Mutating an antibody Fv against a bacterial Roadblock/LAMTOR2 domain protein

Target, a bacterial Roadblock/LAMTOR2 domain-containing protein: MYQILSELNKTSGITGSMLVGQDGIVIAADLHSGIQDDTVGALASSIISSVQKSLEMLKQTPLRQVTVEASQGKFFLTDVEVGVLVVTTEPSVNMGLVRLEIKNAAAKLKNR

Starting Fv, with heavy (HC) and light (LC) chains each numbered sequentially: VH: EVKLVESGGGLVKPGGSLKLSCAASGFTFSSHIMSWVRQTPEKRLEWVATINGDGDSFYSLDSVKGRFTFFRDNARNTLYLQMSSLRSEDTAMYFCSRHKSGIGFDYWGQGTLVTVSS VL: DVLMTQTPLSLPVGLGDQASISCRSSQSLLSSRGNNYLEWYLQKPGQSPKLLIYKASNRFSGVPDRFSGSGSGTDFTLKISRVEAEDLGVYYCFQFYYDQNTFGGGTKLEIK

All structures and binding effects here are computed estimates that experiments would have to confirm.

Candidate 1. Following HC S57D, the complex shows improved predicted binding. In CDR-H2, HC Ser57 rests against Lys103 of a target helix (residues without an HC or LC label are the target's). Aspartate contacts Arg99, Leu100 and Lys103 and forms salt bridges with both basic residues, while the HC Phe58 backbone gains a hydrogen bond to Arg99. Charge complementarity is the likely reason, and the mutation is carried forward.

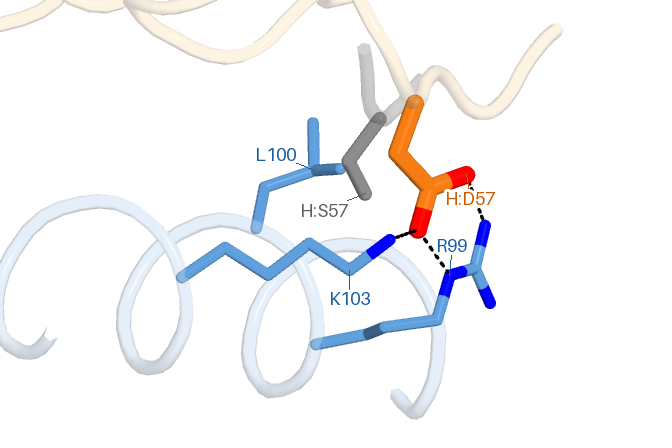
HC S57D beside Arg99, Leu100 and Lys103, with the old side chain gray, the new one orange and target residues blue. Dashes in these pictures mark polar contacts in a single prediction; the text goes by what most predictions agree on, which may be fewer bonds.

Candidate 2. With HC D54K + HC D57S + LC S31D, modelled association seems to deteriorate sharply, and no reliable docking emerges. Restoring serine removes the carboxylate that pairs with Arg99 and Lys103. HC Asp54 only grazes Ala107, and LC Ser31 grazes Glu90, where a new acid might be repelled. Any of these changes could contribute, and none is kept.

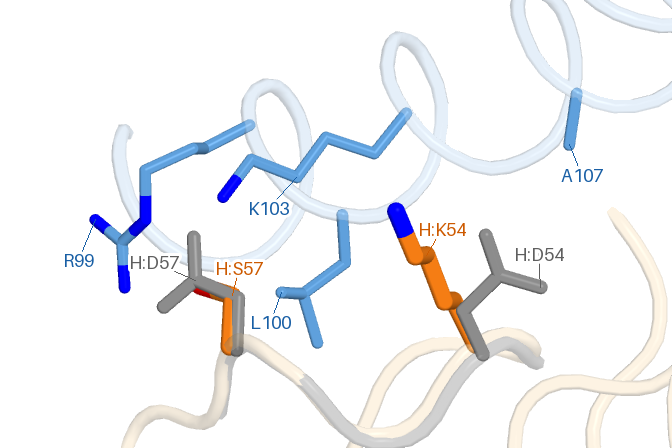
HC D57S + HC D54K laid onto the earlier pose, with Arg99, Leu100, Lys103 and Ala107.

Candidate 3. For HC S101N, the takeaway is that predicted binding holds steady. This CDR-H3 serine hydrogen-bonds to Glu101. Asparagine instead bonds to Thr11 and the Glu7 backbone, and lies against Lys10, Thr11 and Glu101. The exchange of polar partners apparently breaks even, so serine stays.

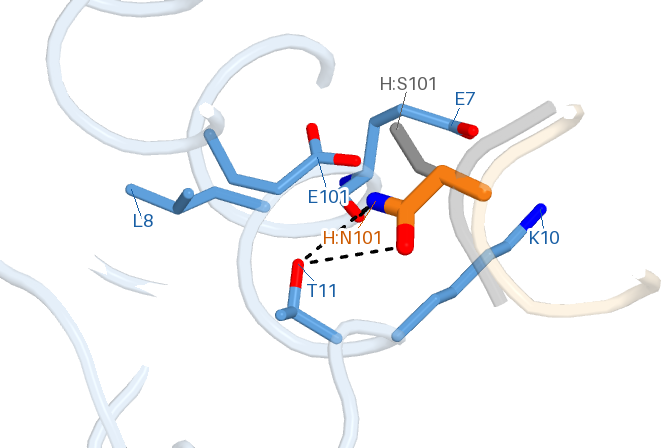
HC S101N among Glu7, Lys10, Thr11 and Glu101.

Candidate 4. The computed outcome of HC I33R + HC D54M is essentially no change in target engagement, although the Fv docks differently. HC Ile33 in CDR-H1 sits against Leu100, Glu101 and Asn104, whereas arginine meets Ile27 and bonds to its backbone. HC Met54 lies by Gln22 and Asp23, instead of Ala107. The result therefore says little about fit at the original site, and the mutations are dropped.

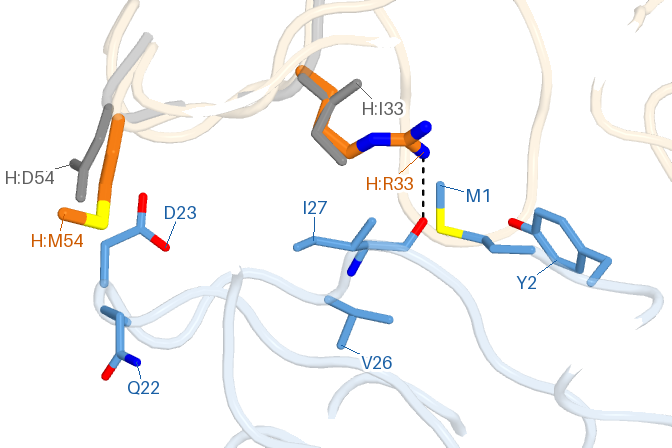
HC I33R + HC D54M, with the old binder laid onto the new pose near Gln22, Asp23 and Ile27.

Candidate 5. The HC G53H + LC S32D + LC D99S variant is expected to bind far less tightly than the best design so far, and is discarded. LC Ser32 in CDR-L1 hydrogen-bonds to Glu90 through side chain and backbone. Aspartate keeps only the backbone bond and brings like charges together, a plausible penalty. LC Ser99 also withdraws from Asn94, and LC Tyr98 loses its backbone bond there. New contacts from HC His53 to Lys103 and Ala107, and from LC Tyr97 to Glu90, do not appear to compensate.

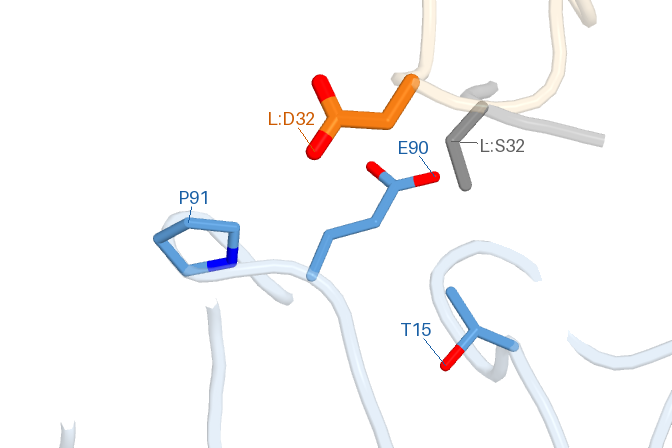
LC S32D near Thr15, Glu90 and Pro91.

Candidate 6. Following HC G53F + HC Y59E, the complex shows severely impaired predicted binding and cannot be modelled with confidence. HC Tyr59 covers Asn94, Gly96, Leu97 and Leu100, a largely nonpolar patch where burying a carboxylate would probably be costly. Phenylalanine also adds bulk where the HC Gly53 backbone bonds to Asn104. The effects cannot be separated, and neither mutation is kept.

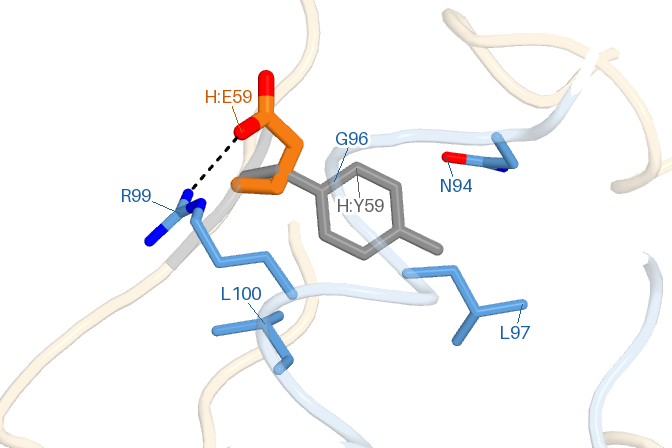
HC Y59E against Asn94, Gly96, Leu97 and Leu100.

Candidate 7. With HC I33Q + HC D57T + LC D99S, predicted association seems to deteriorate, and the pose shifts. HC Gln33 leaves the Leu100 helix for Ile27. HC Thr57 touches Val82 in place of the salt bridges to Arg99 and Lys103, and LC Ser99 has no stable partner where aspartate met Asn94. Losing the charge pairing may help dislodge the Fv. The candidate is set aside.

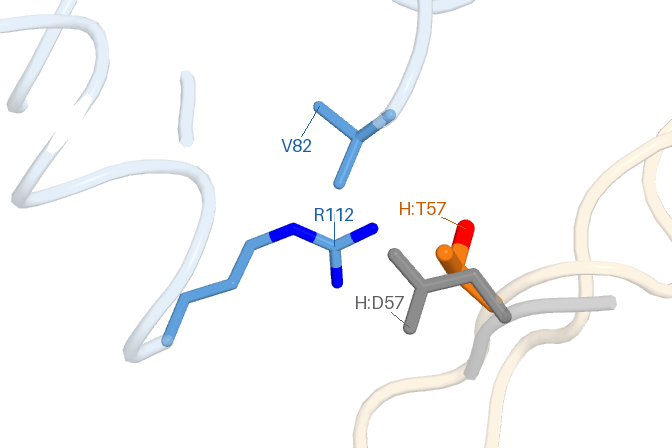
HC D57T, with the old binder laid onto the new pose near Val82 and Arg112.

Candidate 8. The takeaway for HC I33N + HC G53I is that predicted binding improves. HC Ile33 merely touches Leu100, Glu101 and Asn104, but asparagine hydrogen-bonds to the latter two. HC Ile53 retains glycine's backbone bond to Asn104 and adds side-chain contact. HC Asn52 gains a bond to Asn104 and LC Tyr98 reaches Ser92, while bonds from HC Ser31 to Asn104 and HC Ser101 to Glu101 disappear. A better match to this polar part of the helix probably explains the gain, and both mutations are carried forward.

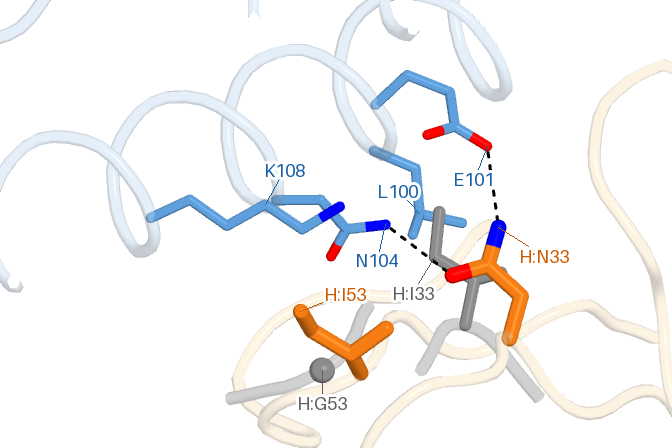
HC I33N + HC G53I beside Leu100, Glu101, Asn104 and Lys108.

Candidate 9. For HC N33K + LC Y37H, the computed outcome is a large loss of engagement. Lysine touches Leu100 and forms a salt bridge with Glu101, but gives up asparagine's bond to Asn104. LC His37 keeps tyrosine's contact with Ser12 and adds a hydrogen bond, while LC Phe96 loses touch with that residue. HC position 33 may be too confined for a long side chain, though the histidine could share the blame. Both mutations are dropped.

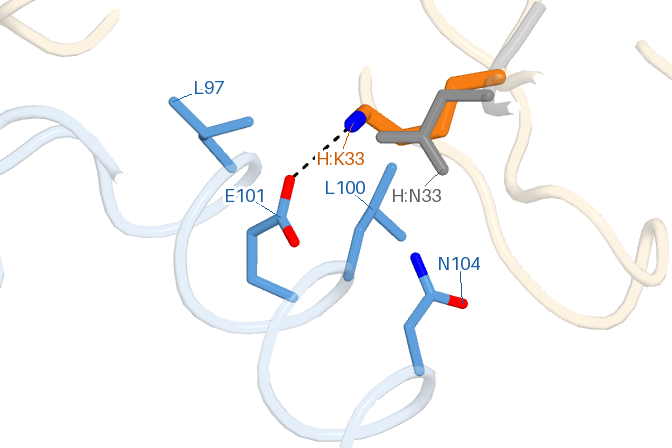
HC N33K near Leu97, Leu100, Glu101 and Asn104.

Candidate 10. The HC N52H + HC D56Q variant is predicted to bind much less tightly than the best design so far. Histidine preserves asparagine's contacts with Leu100 and Asn104 and reaches Lys103, which HC residue 56 only brushes in either form. Nearby, HC Asp57 loses its salt bridge to Arg99 and HC Ile53 its backbone bond to Asn104, although HC Asp54 now pairs with Lys103. The mutations seem to unsettle CDR-H2 and are not kept.

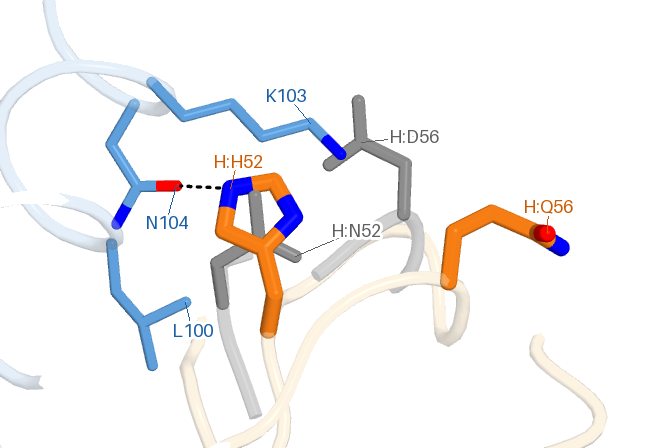
HC N52H + HC D56Q by Leu100, Lys103 and Asn104.

Candidate 11. Following LC S32D + LC Y97P, the modelled complex shows greatly impaired binding. Aspartate again replaces a side-chain hydrogen bond to Glu90 with likely repulsion. Proline retains tyrosine's backbone bond to Asn94 but may constrain CDR-L3, where LC Tyr98 loses contact with Ser92. The shared loss with candidate 5 casts suspicion on LC S32D without isolating it. The pair is discarded.

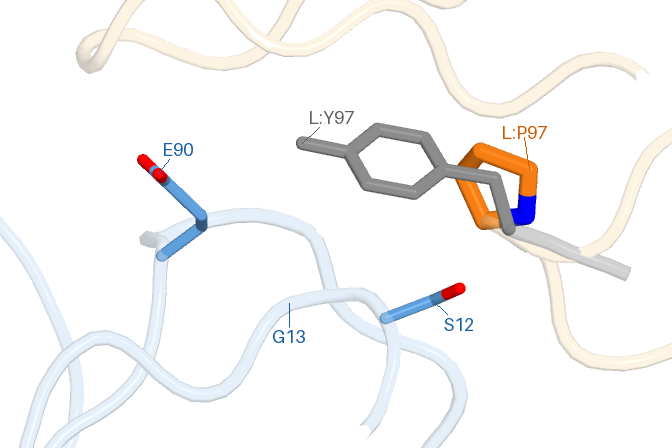
LC Y97P near Ser12, Gly13 and Glu90.

Candidate 12. With HC I51V + HC D54E + LC Y37N, predicted association seems to hold. HC residue 51 remains marginal to Leu100, while the longer HC Glu54 makes fuller contact with Ala107. LC Asn37 hydrogen-bonds to Ser12 instead of lying against it. LC Tyr97 takes over a Ser12 contact from LC Phe96 and bonds to Glu90. These exchanges appear to balance, and none is adopted.

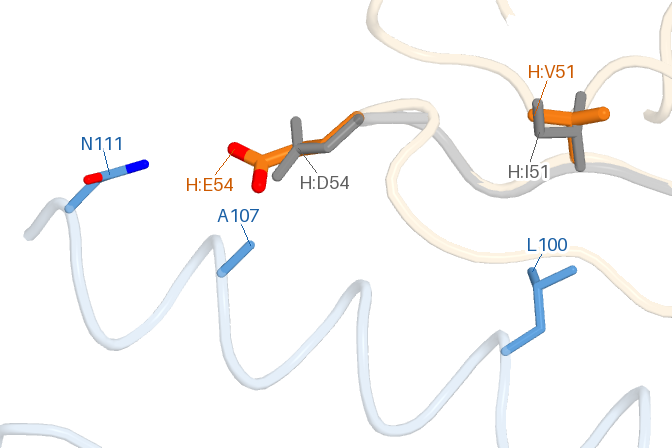
HC D54E + HC I51V near Leu100, Ala107 and Asn111.

Candidate 13. For LC Y97F, the takeaway is that computed binding holds steady. The backbone bond to Asn94 persists, and the ring now rests against Glu90. The tyrosine hydroxyl seems dispensable, but removing it brings no clear gain, so the best design so far is unchanged.

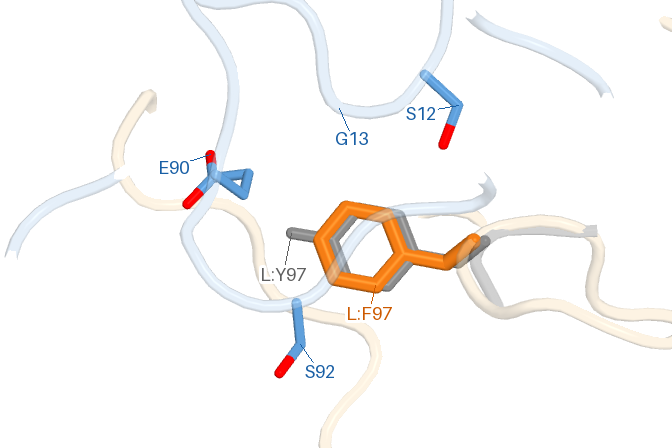
LC Y97F among Ser12, Gly13, Glu90 and Ser92.

Candidate 14. The predicted outcome of LC Y37W + LC Y97F + LC Y98F is improved engagement. Tryptophan extends the CDR-L1 contact from Ser12 to Thr11, and LC Phe97 adds contacts with Gly13 and Glu90 while staying bonded to Asn94. LC Phe98 remains against Ser92, although its backbone bond to Asn94 is lost, as is a bond from LC Asp99 to the Met95 backbone. Broader aromatic coverage of the target's loops may outweigh these losses. Since LC Y97F alone is neutral, the gain probably needs at least one of its companions. All three are carried forward.

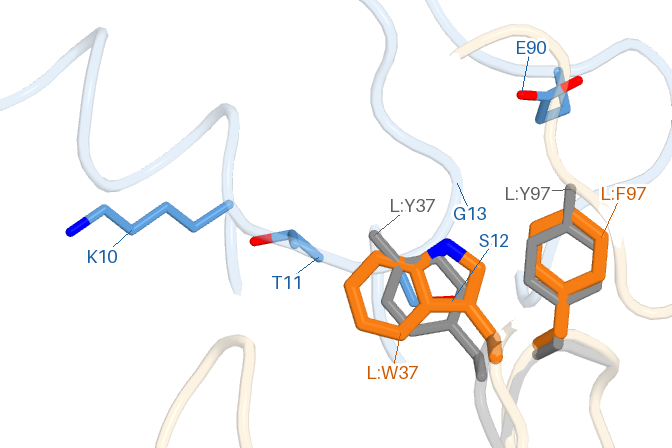
LC Y97F + LC Y37W against Thr11, Ser12, Gly13 and Glu90.

Candidate 15. The HC I53H + LC D99E variant should, by prediction, bind about as well as the best design so far, and is not adopted. Histidine keeps isoleucine's contacts and adds a hydrogen bond to Asn104, but HC Asn52 loses its own. LC Glu99 still meets Asn94 and also bonds to the Gly96 backbone. The tolerance of HC His53 here hints that the loss in candidate 5 arises in the light chain, though the backgrounds differ.

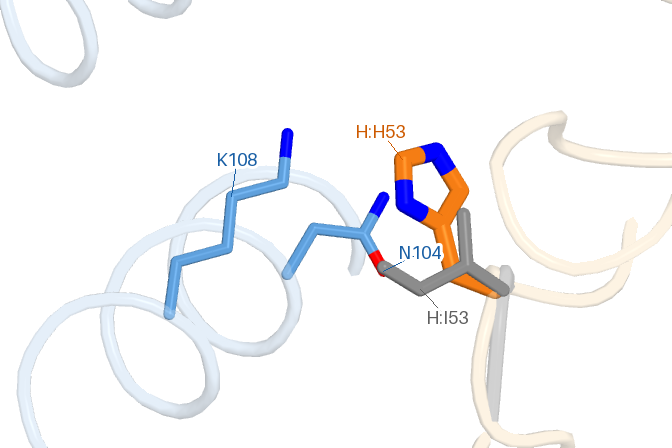
HC I53H beside Asn104 and Lys108.

Candidate 16. Following HC I53V + HC Y59H + HC S101N, the complex shows roughly unchanged predicted binding. Valine meets Asn104 as isoleucine does. Histidine retains only Gly96 from tyrosine's broad patch, and LC Phe97 loses Gly13. HC Asn101 bonds to Thr11 and the Glu7 backbone, which serine only skims. Gains may offset losses, or a smaller neutral ring may suffice at HC position 59. The mutations are not kept.

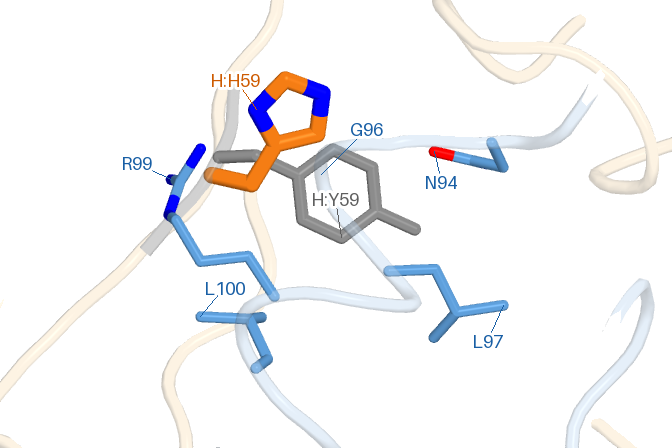
HC Y59H near Asn94, Gly96, Leu97 and Leu100.

Candidate 17. With HC D54H + LC F97W, modelled association seems to deteriorate. Histidine, like aspartate, hardly reaches Ala107. Tryptophan keeps phenylalanine's contacts and adds Ser12, while LC Phe98 regains its backbone bond to Asn94. These contacts do not explain the decline, and both mutations are dropped.

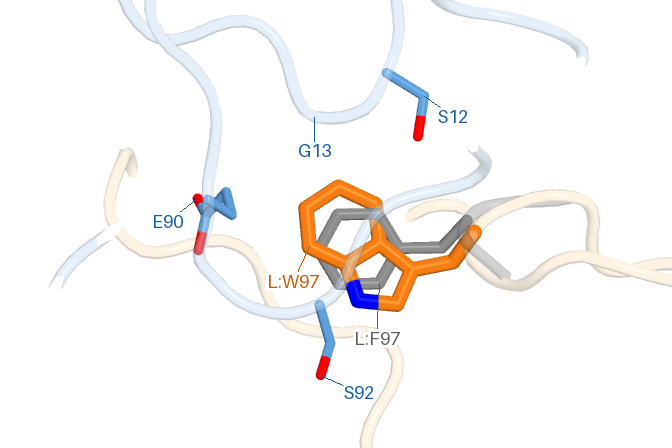
LC F97W among Ser12, Gly13, Glu90 and Ser92.

The best design overall is candidate 14, carrying HC I33N + HC G53I + HC S57D + LC Y37W + LC Y97F + LC Y98F. Its interface is confidently modelled, and it is predicted to bind far better than the starting Fv.

Final sequences: VH: EVKLVESGGGLVKPGGSLKLSCAASGFTFSSHNMSWVRQTPEKRLEWVATINIDGDDFYSLDSVKGRFTFFRDNARNTLYLQMSSLRSEDTAMYFCSRHKSGIGFDYWGQGTLVTVSS VL: DVLMTQTPLSLPVGLGDQASISCRSSQSLLSSRGNNWLEWYLQKPGQSPKLLIYKASNRFSGVPDRFSGSGSGTDFTLKISRVEAEDLGVYYCFQFFFDQNTFGGGTKLEIK

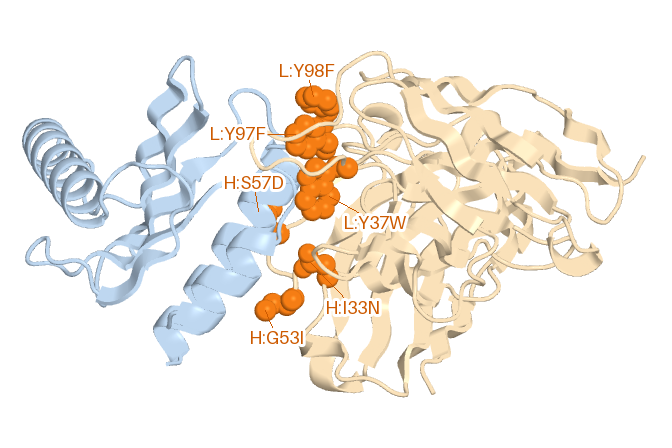
The final complex, with the target pale blue, the binder pale orange and side chains that differ from the start as orange spheres.

Against this target, the predictions favor a heavy chain matched to the helix running from Gly96 past Asn104. The clearest preference is aspartate at HC 57, facing Arg99 and Lys103. Short amides at HC 33 and HC 52 suit the polar stretch at Glu101 and Asn104. HC 53 adds contact there with isoleucine, and valine or histidine appears acceptable. A neutral ring at HC 59 suits the nonpolar patch by Leu97 and Leu100.

In the light chain, the predictions favor serine at LC 32 facing Glu90, and aromatic side chains over the target's loops: tryptophan at LC 37 and phenylalanine at LC 97 and LC 98, alongside LC Phe96. Backbone bonds from CDR-L3 hold Asn94.

The changes to avoid, all inferred from combined mutations, are removing HC Asp57, placing an acid at LC 32 or HC 59, and putting long side chains at HC 33, which accompany either a shifted pose or weaker predicted binding. Histidine at HC 52 and proline or tryptophan at LC 97 also call for caution. The predictions favor additions that preserve the existing charge pairs and hydrogen bonds along the helix, and extra contacts alone are no assurance of a gain.